# Stepwise changes to a minibinder for an archaeal periplasmic divalent cation tolerance protein

The target is a periplasmic divalent cation tolerance protein from Archaea.

Target sequence: MIIVYTTCSSRKEAEKISMSLLRKKLAGCCNVFPVASAYLWKGKIEKAKEHSIIIKTSGKNFSAVEREIKRLNSYKIPCIEGWDVAHAEHNYASWFDRELKGAGKGREATGNRWKK

Starting binder sequence: GLAELLEADDNVTLTDEQDTDNYTSHDYTIKGKNGDEFSFTLDYIKATNTVYVDLYDEDDLFVAILKSVLTDDAEFAAEALDFLQDIIDEEEQ

Predicted structure:
Amino acid sequence: MIIVYTTCSSRKEAEKISMSLLRKKLAGCCNVFPVASAYLWKGKIEKAKEHSIIIKTSGKNFSAVEREIKRLNSYKIPCIEGWDVAHAEHNYASWFDRELKGAGKGREATGNRWKK
Amino acid sequence: GLAELLEADDNVTLTDEQDTDNYTSHDYTIKGKNGDEFSFTLDYIKATNTVYVDLYDEDDLFVAILKSVLTDDAEFAAEALDFLQDIIDEEEQ
């Protein structure tokens, strides 16, 4: 199990992304919340009101989740970060694995292998 | 272009397409050797020049993804078709 993190410009956009991931079974759970962001831009601190999504999924789904976020996020280059879940309560983890029946089927490849 | 090269394969049929400011998307069906029909999507992300090919089984469950930075349409199209058929061969066994 991994967590994928992204930020969006609105609650409606965050909910659209979350519903798409759940409907496609690319995620087992999405948590949406408002966030006050501060970041560096051209040597200055900028601020924005955004919405964050915590996406709980299988590690094999990362690139499919990344693709869906890139499709639906209004930002040109959205943040997309993944973390391994080191510890999970057993009953929750078992439920999660059952809901993602295809978790073991996902495969990922990076193209242009002969040119690397 | 890349979509045209994929569509040249007799086993590949375009079923839908979309072009937005952020991406282009093409939905396809693809037939395996045993006649089973699978679905895949070609997504091109304009801002990052990144291409994704996602394969789904007949129940619309995610099976596999190939991703790349797009450098040569013909090279990627050939790689994508090989990738898709190799995975489909395994699914049909």

All structures and binding outcomes here are computed predictions, with no affinity measurements behind them.

## Step 1: Y23E+E91Y

Predicted affinity for Y23E+E91Y is lower than for the starting binder, our first reference. The changes exchange an aromatic and an acidic side chain between strand 2 and helix 2. Neither design docks reliably, so contacts cannot explain the difference.

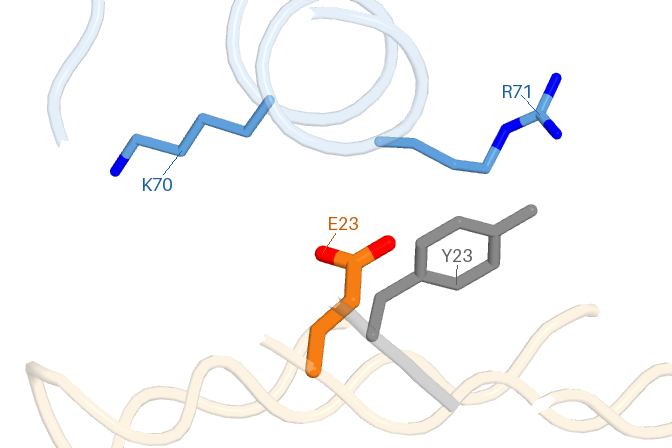
Y23E near target K70 and R71, with the old side chain in gray, the new one in orange and target residues in blue. Each close-up shows one of several predicted models, with close polar atoms joined by dashes; only those that persist from model to model count as bonds in the text.

## Step 2: E90Y

With E90Y in place, the binder is expected to bind less well. Helix 2 trades a negative charge for a ring, but there is still no dependable pose to interpret.

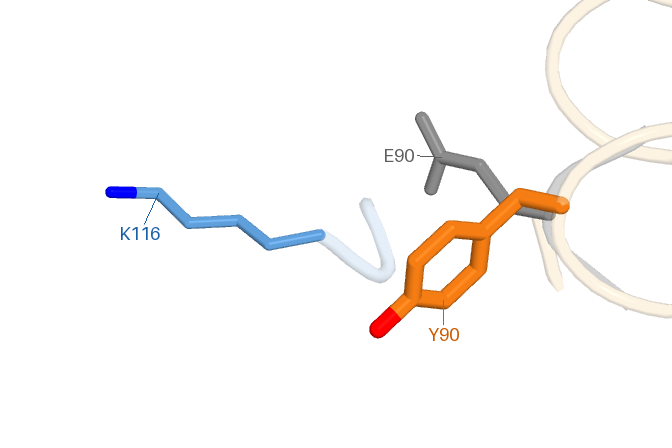
E90Y near target K116, with the old binder laid onto the new pose.

## Step 3: Q18L+S25A

Introduced into the reference, Q18L+S25A produces a large predicted gain in binding. A credible pose appears, with L18 on strand 1 against target K12 and A25 on strand 2 against target K16. Lysine has a hydrocarbon stem beneath its charged tip, which may suit these nonpolar replacements. Neither change is tested alone, and the pair becomes the reference.

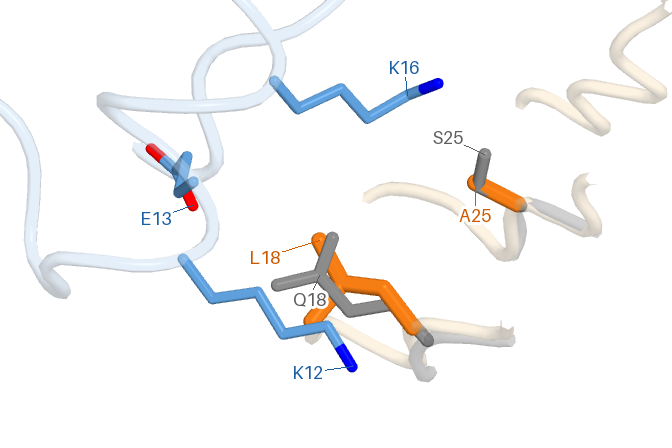
Q18L+S25A near target K12, E13 and K16, with the old binder laid onto the new pose.

## Step 4: Y56V+E75Q

Predicted affinity for Y56V+E75Q is severely compromised. In the reference, Y56 on strand 4 lies against target R23, while E75 on helix 2 only grazes target N112. The variant has no reliable pose, perhaps because valine cannot reach as far as the ring.

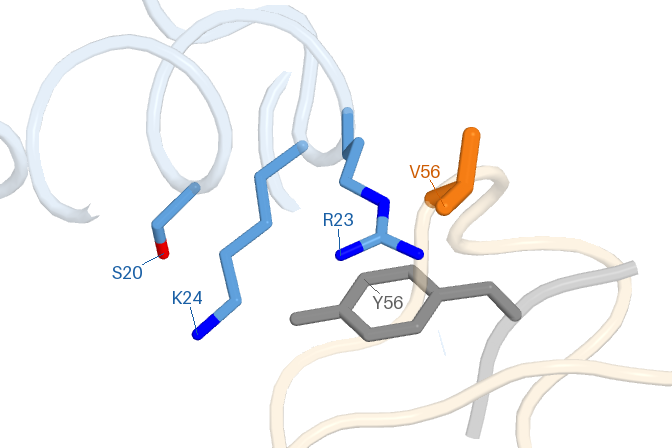
Y56V near target S20, R23 and K24, overlaid on the reference pose.

## Step 5: Y23K+S39N

With Y23K+S39N, the binder is expected to bind far worse. Y23 rests on target K16 and L72 and hydrogen-bonds to the latter's backbone, while S39 on strand 3 just brushes target R23. A positive charge beside target K16 may be why docking becomes uncertain, though S39N could contribute.

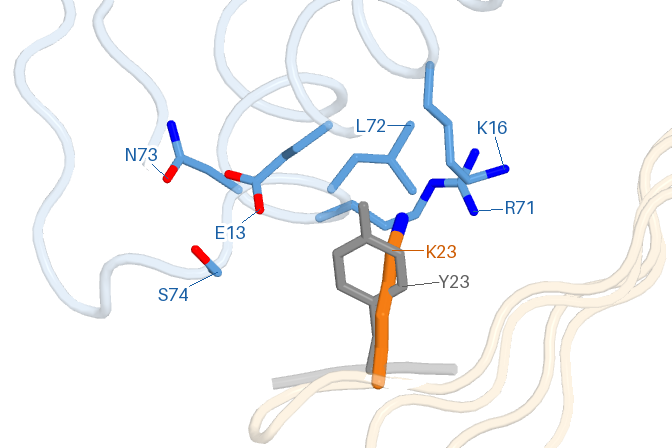
Y23K near target K16, R71 and L72, overlaid on the reference pose.

## Step 6: D19E

D19E produces a large loss in predicted binding, leaving no trustworthy pose. D19 on strand 1 has no lasting contact with the target, so the contacts do not explain why one extra methylene costs so much.

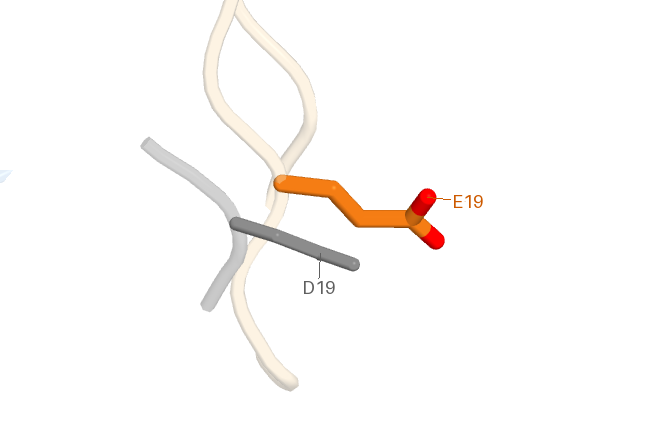
D19E, with no target residue close enough to be drawn.

## Step 7: D60Y+F76I

Predicted affinity for D60Y+F76I falls sharply, and docking becomes unreliable. Tyrosine cannot keep the salt bridge from loop residue D60 to target R23. F76 on helix 2 has no steady target contact but might support the binder's fold, so either change could be responsible.

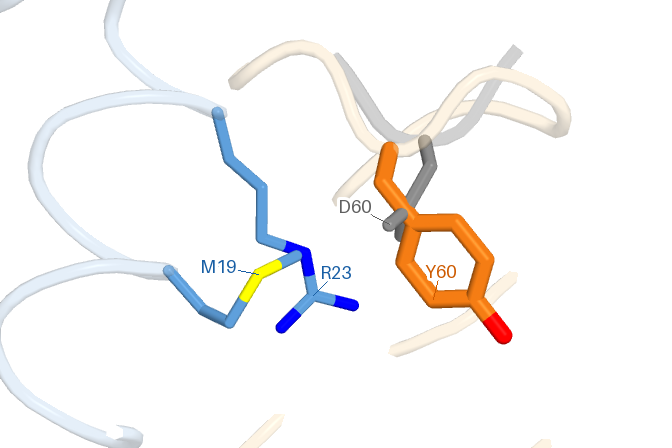
D60Y near target M19 and R23, overlaid on the reference pose.

## Step 8: E17W+D43V

With E17W+D43V, the modelled binder binds much worse and has no settled pose. E17 on strand 1 makes a backbone hydrogen bond to target K12, and D43 on strand 3 forms salt bridges with target K16 and R71. Removing two acids near these positive charges is a likely cause.

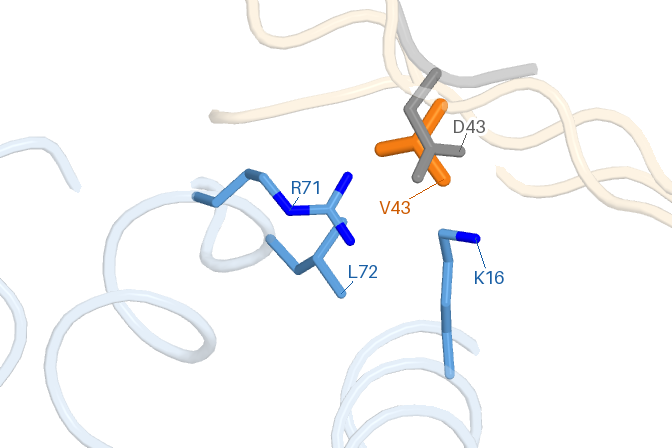
D43V near target K16, R71 and L72, overlaid on the reference pose.

## Step 9: D60G+F83M

D60G+F83M produces a loss in predicted binding, although the complex still forms. G60 has a backbone hydrogen bond to target R23 in place of the salt bridge and packing, and S39 also gains a hydrogen bond to that arginine. On helix 2, M83 touches target W114 where F83 touched target A109. Binder N22 and L66 lose contacts with target N73 and T110. The salt bridge may help, but the pose survives without it.

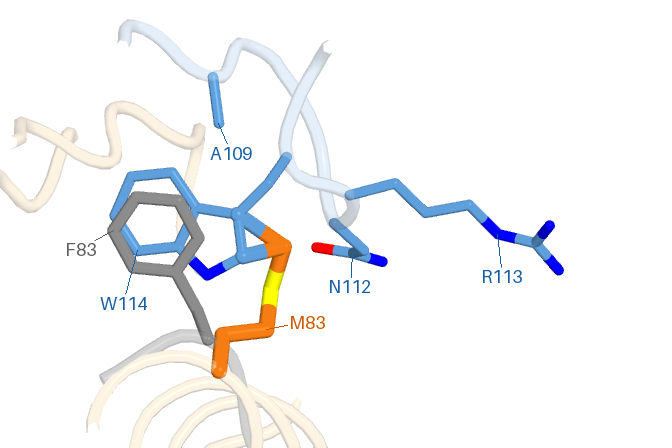
F83M near target A109, R113 and W114.

## Step 10: K67A

Predicted affinity for K67A is greatly reduced, with no dependable pose. K67 on strand 5 pairs backbone to backbone with target A109 and G111. Alanine could make the same bonds, so the contacts alone give no explanation, though its weaker preference for strands might matter.

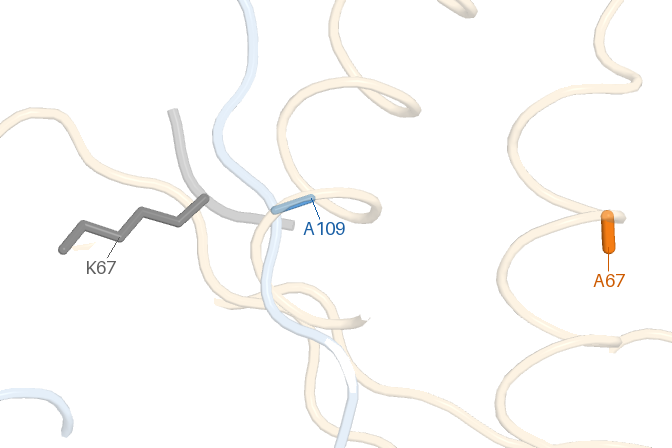
K67A near target A109, overlaid on the reference pose.

## Step 11: V63I+I65R

With V63I+I65R, the binder is expected to bind better. Both strand 5 positions keep their backbone bonds, 63 to target R107 and 65 to target R107 and A109. R65 gives up isoleucine's packing on target E108 and forms a salt bridge with target E68, despite the like charges of target K24 and R71 nearby.

Elsewhere, I45 settles against target R71 and Y56 hydrogen-bonds to target K24, while N22, L66 and F83 each lose a contact. The new salt bridge plausibly helps, but the two changes cannot be separated. Both enter the reference.

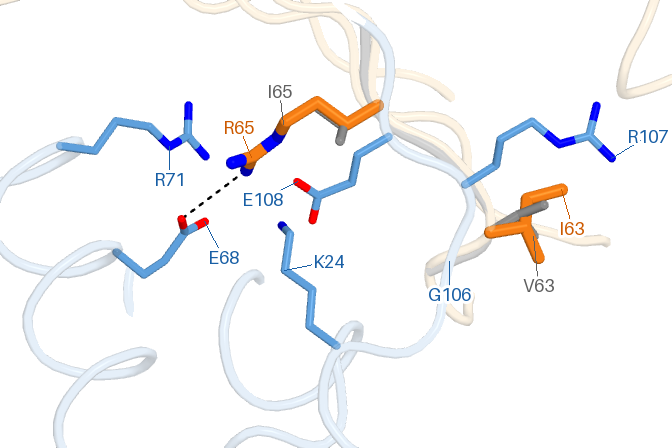
V63I+I65R near target K24, E68, R71 and R107.

## Step 12: A25R

Introduced into this reference, A25R produces a steep predicted loss, and no clear pose remains. A25 sits directly against target K16, where a long, positive side chain probably brings both crowding and repulsion.

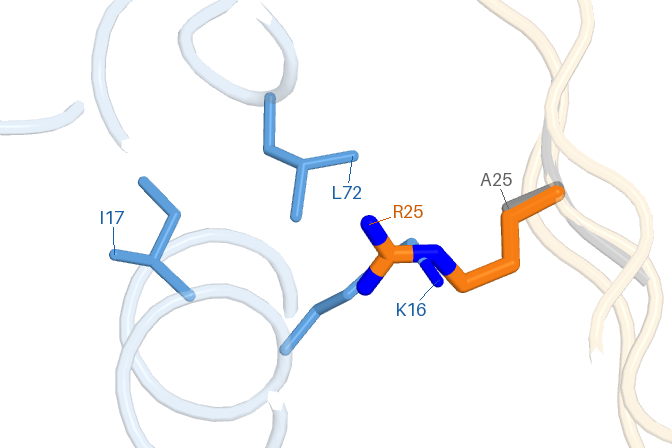
A25R near target K16, I17 and L72, overlaid on the reference pose.

## Step 13: K67S+E90N

Predicted affinity for K67S+E90N is far lower, and docking is uncertain. Position 67, which pairs with target A109 and G111, is again shortened. Neutral asparagine also cannot replace the salt bridge from E90 to target R107. Either change may account for the result.

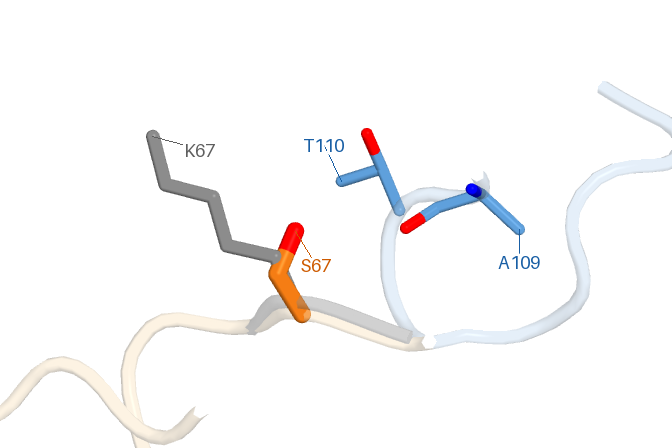
K67S near target A109 and T110, overlaid on the reference pose.

## Step 14: S39T+D43K

With S39T+D43K, the binder is predicted to bind far worse and lacks a reliable pose. S39 hardly meets target R23, whereas D43K reverses the charge facing target K16 and R71. Together with step 8, this suggests that position 43 needs an acid, although neither step isolates it.

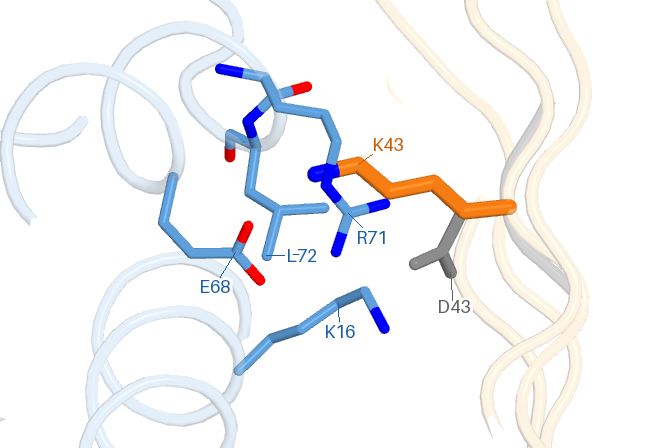
D43K near target K16, E68, R71 and L72, overlaid on the reference pose.

## Step 15: F62Y+R65D

F62Y+R65D produces a large loss in computed binding, with no credible pose. Loop residue F62 bonds backbone to backbone with target R23 and nestles against target K24, K105 and G106, where an added hydroxyl may not fit. D65 would meanwhile put a negative charge near target E68, the arginine's former partner.

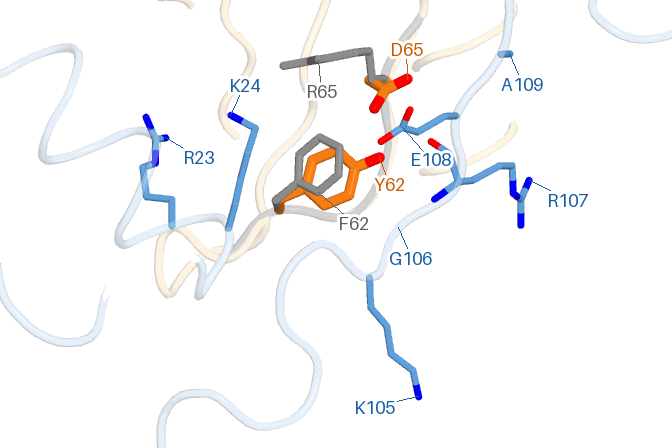
F62Y+R65D near target R23, K24, G106 and R107, overlaid on the reference pose.

## Step 16: D82A+F83I

Predicted affinity for D82A+F83I is essentially unaltered. Position 82 on helix 2 has no steady target contact in either form, and I83 rests on target W114 as F83 does. Gains at N22, R65 and L66 may offset losses at I45, L66 and E79. The reference stays as it is.

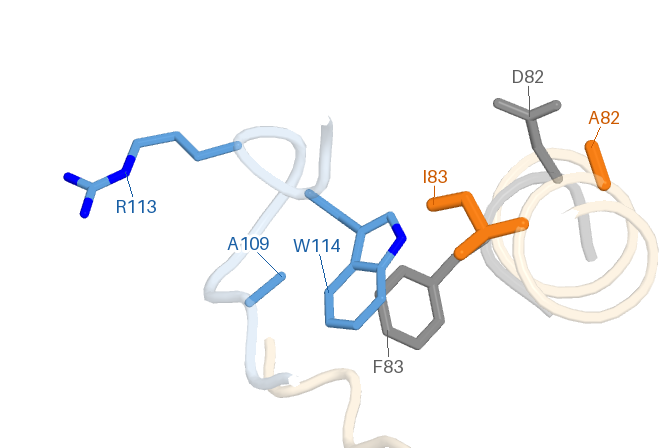
D82A+F83I near target A109, R113 and W114.

## Step 17: Y23L

With Y23L, the binder is expected to bind better. Leucine keeps the packing on target K16 and L72 but lacks tyrosine's hydrogen bond to the target L72 backbone. L18 now also reaches target K16, while N22 loses its contacts with target N73 and S74. A compact nonpolar group seems to suit this spot, consistent with the poorer predictions for variants carrying E23 or K23. Y23L joins the reference.

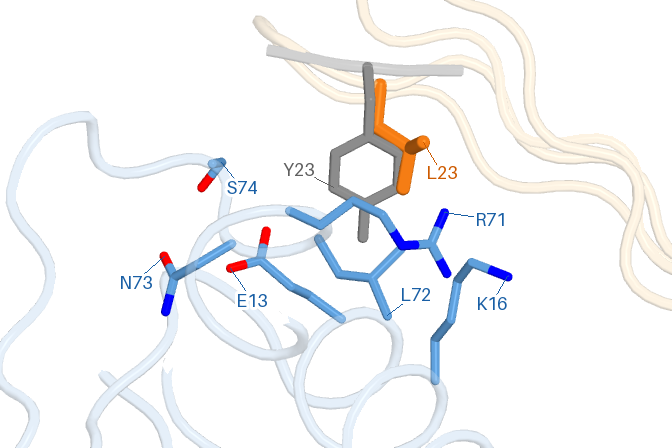
Y23L near target K16, L72, N73 and S74.

## Step 18: D16E+A64R

D16E+A64R produces a heavy predicted loss and leaves the pose uncertain. D16 on strand 1 forms a salt bridge with target K12, which a longer acid might misalign. A64 on strand 5 lightly touches target R107, so arginine there could bring like charges together.

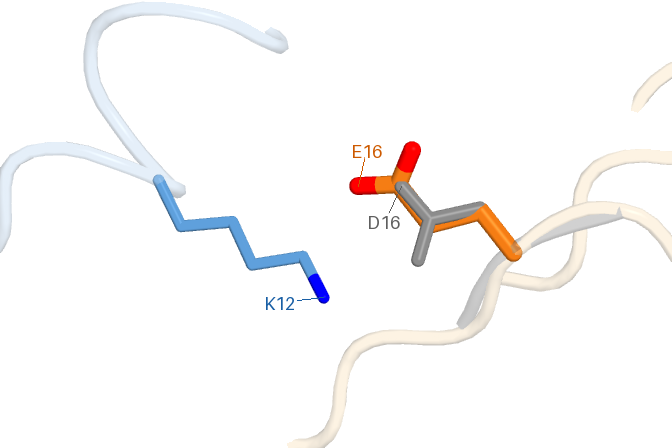
D16E near target K12, overlaid on the reference pose.

## Step 19: R65W+D86N

Predicted affinity for R65W+D86N is severely reduced, with no dependable pose. D86 on helix 2 only skims target W114. Tryptophan at 65 cannot form the salt bridge to target E68, and since isoleucine also lacks it yet docks, the ring's bulk may matter too.

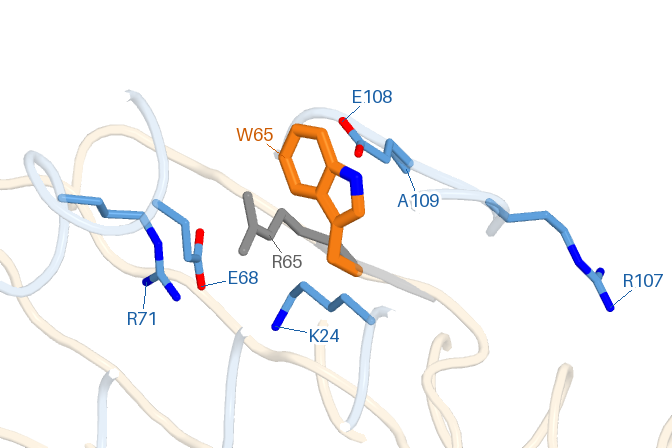
R65W near target K24, E68, R71 and E108, overlaid on the reference pose.

## The final design

The best design is the step 17 reference, carrying Q18L+Y23L+S25A+V63I+I65R. It is predicted to bind far better than the start, with a confidently modelled interface.

Final binder sequence: GLAELLEADDNVTLTDELDTDNLTAHDYTIKGKNGDEFSFTLDYIKATNTVYVDLYDEDDLFIARLKSVLTDDAEFAAEALDFLQDIIDEEEQ

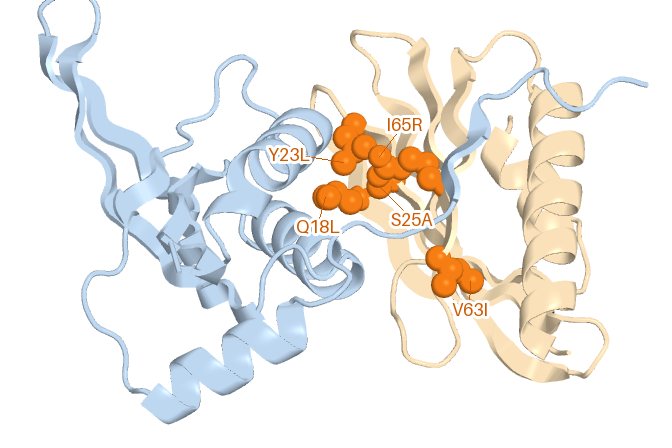
The final complex, with the target in pale blue, the binder in pale orange and side chains that differ from the start as orange spheres.

## What the target wants from a binder

The predictions favor small to medium nonpolar side chains at binder positions 18, 23 and 25, covering target K12, K16 and L72. Binder I45 and Y52 similarly lie against target R71, and Y56, L61 and F62 against the stretch from target R23 to K25.

They also favor acids facing the target's positive charges: D16 with target K12, D43 with target K16 and R71, D54 with target K24 and R71, D60 with target R23, and E90 with target R107. Binder R65 supplies the opposite pairing, with target E68.

Strand 5 carries the backbone pairing, joining binder I63, R65 and K67 to target R107, A109 and G111. On helix 2, E79 meets target G111, N112 and W114, and I87 lies against target R107, while positions 82 and 83 appear more tolerant.

The clearest changes to avoid, each tested alone, are A25R, K67A and D19E. Paired changes also argue, less firmly, against positive charge at binder positions 23, 43 or 64, a short side chain at 56, and aspartate or tryptophan at 65.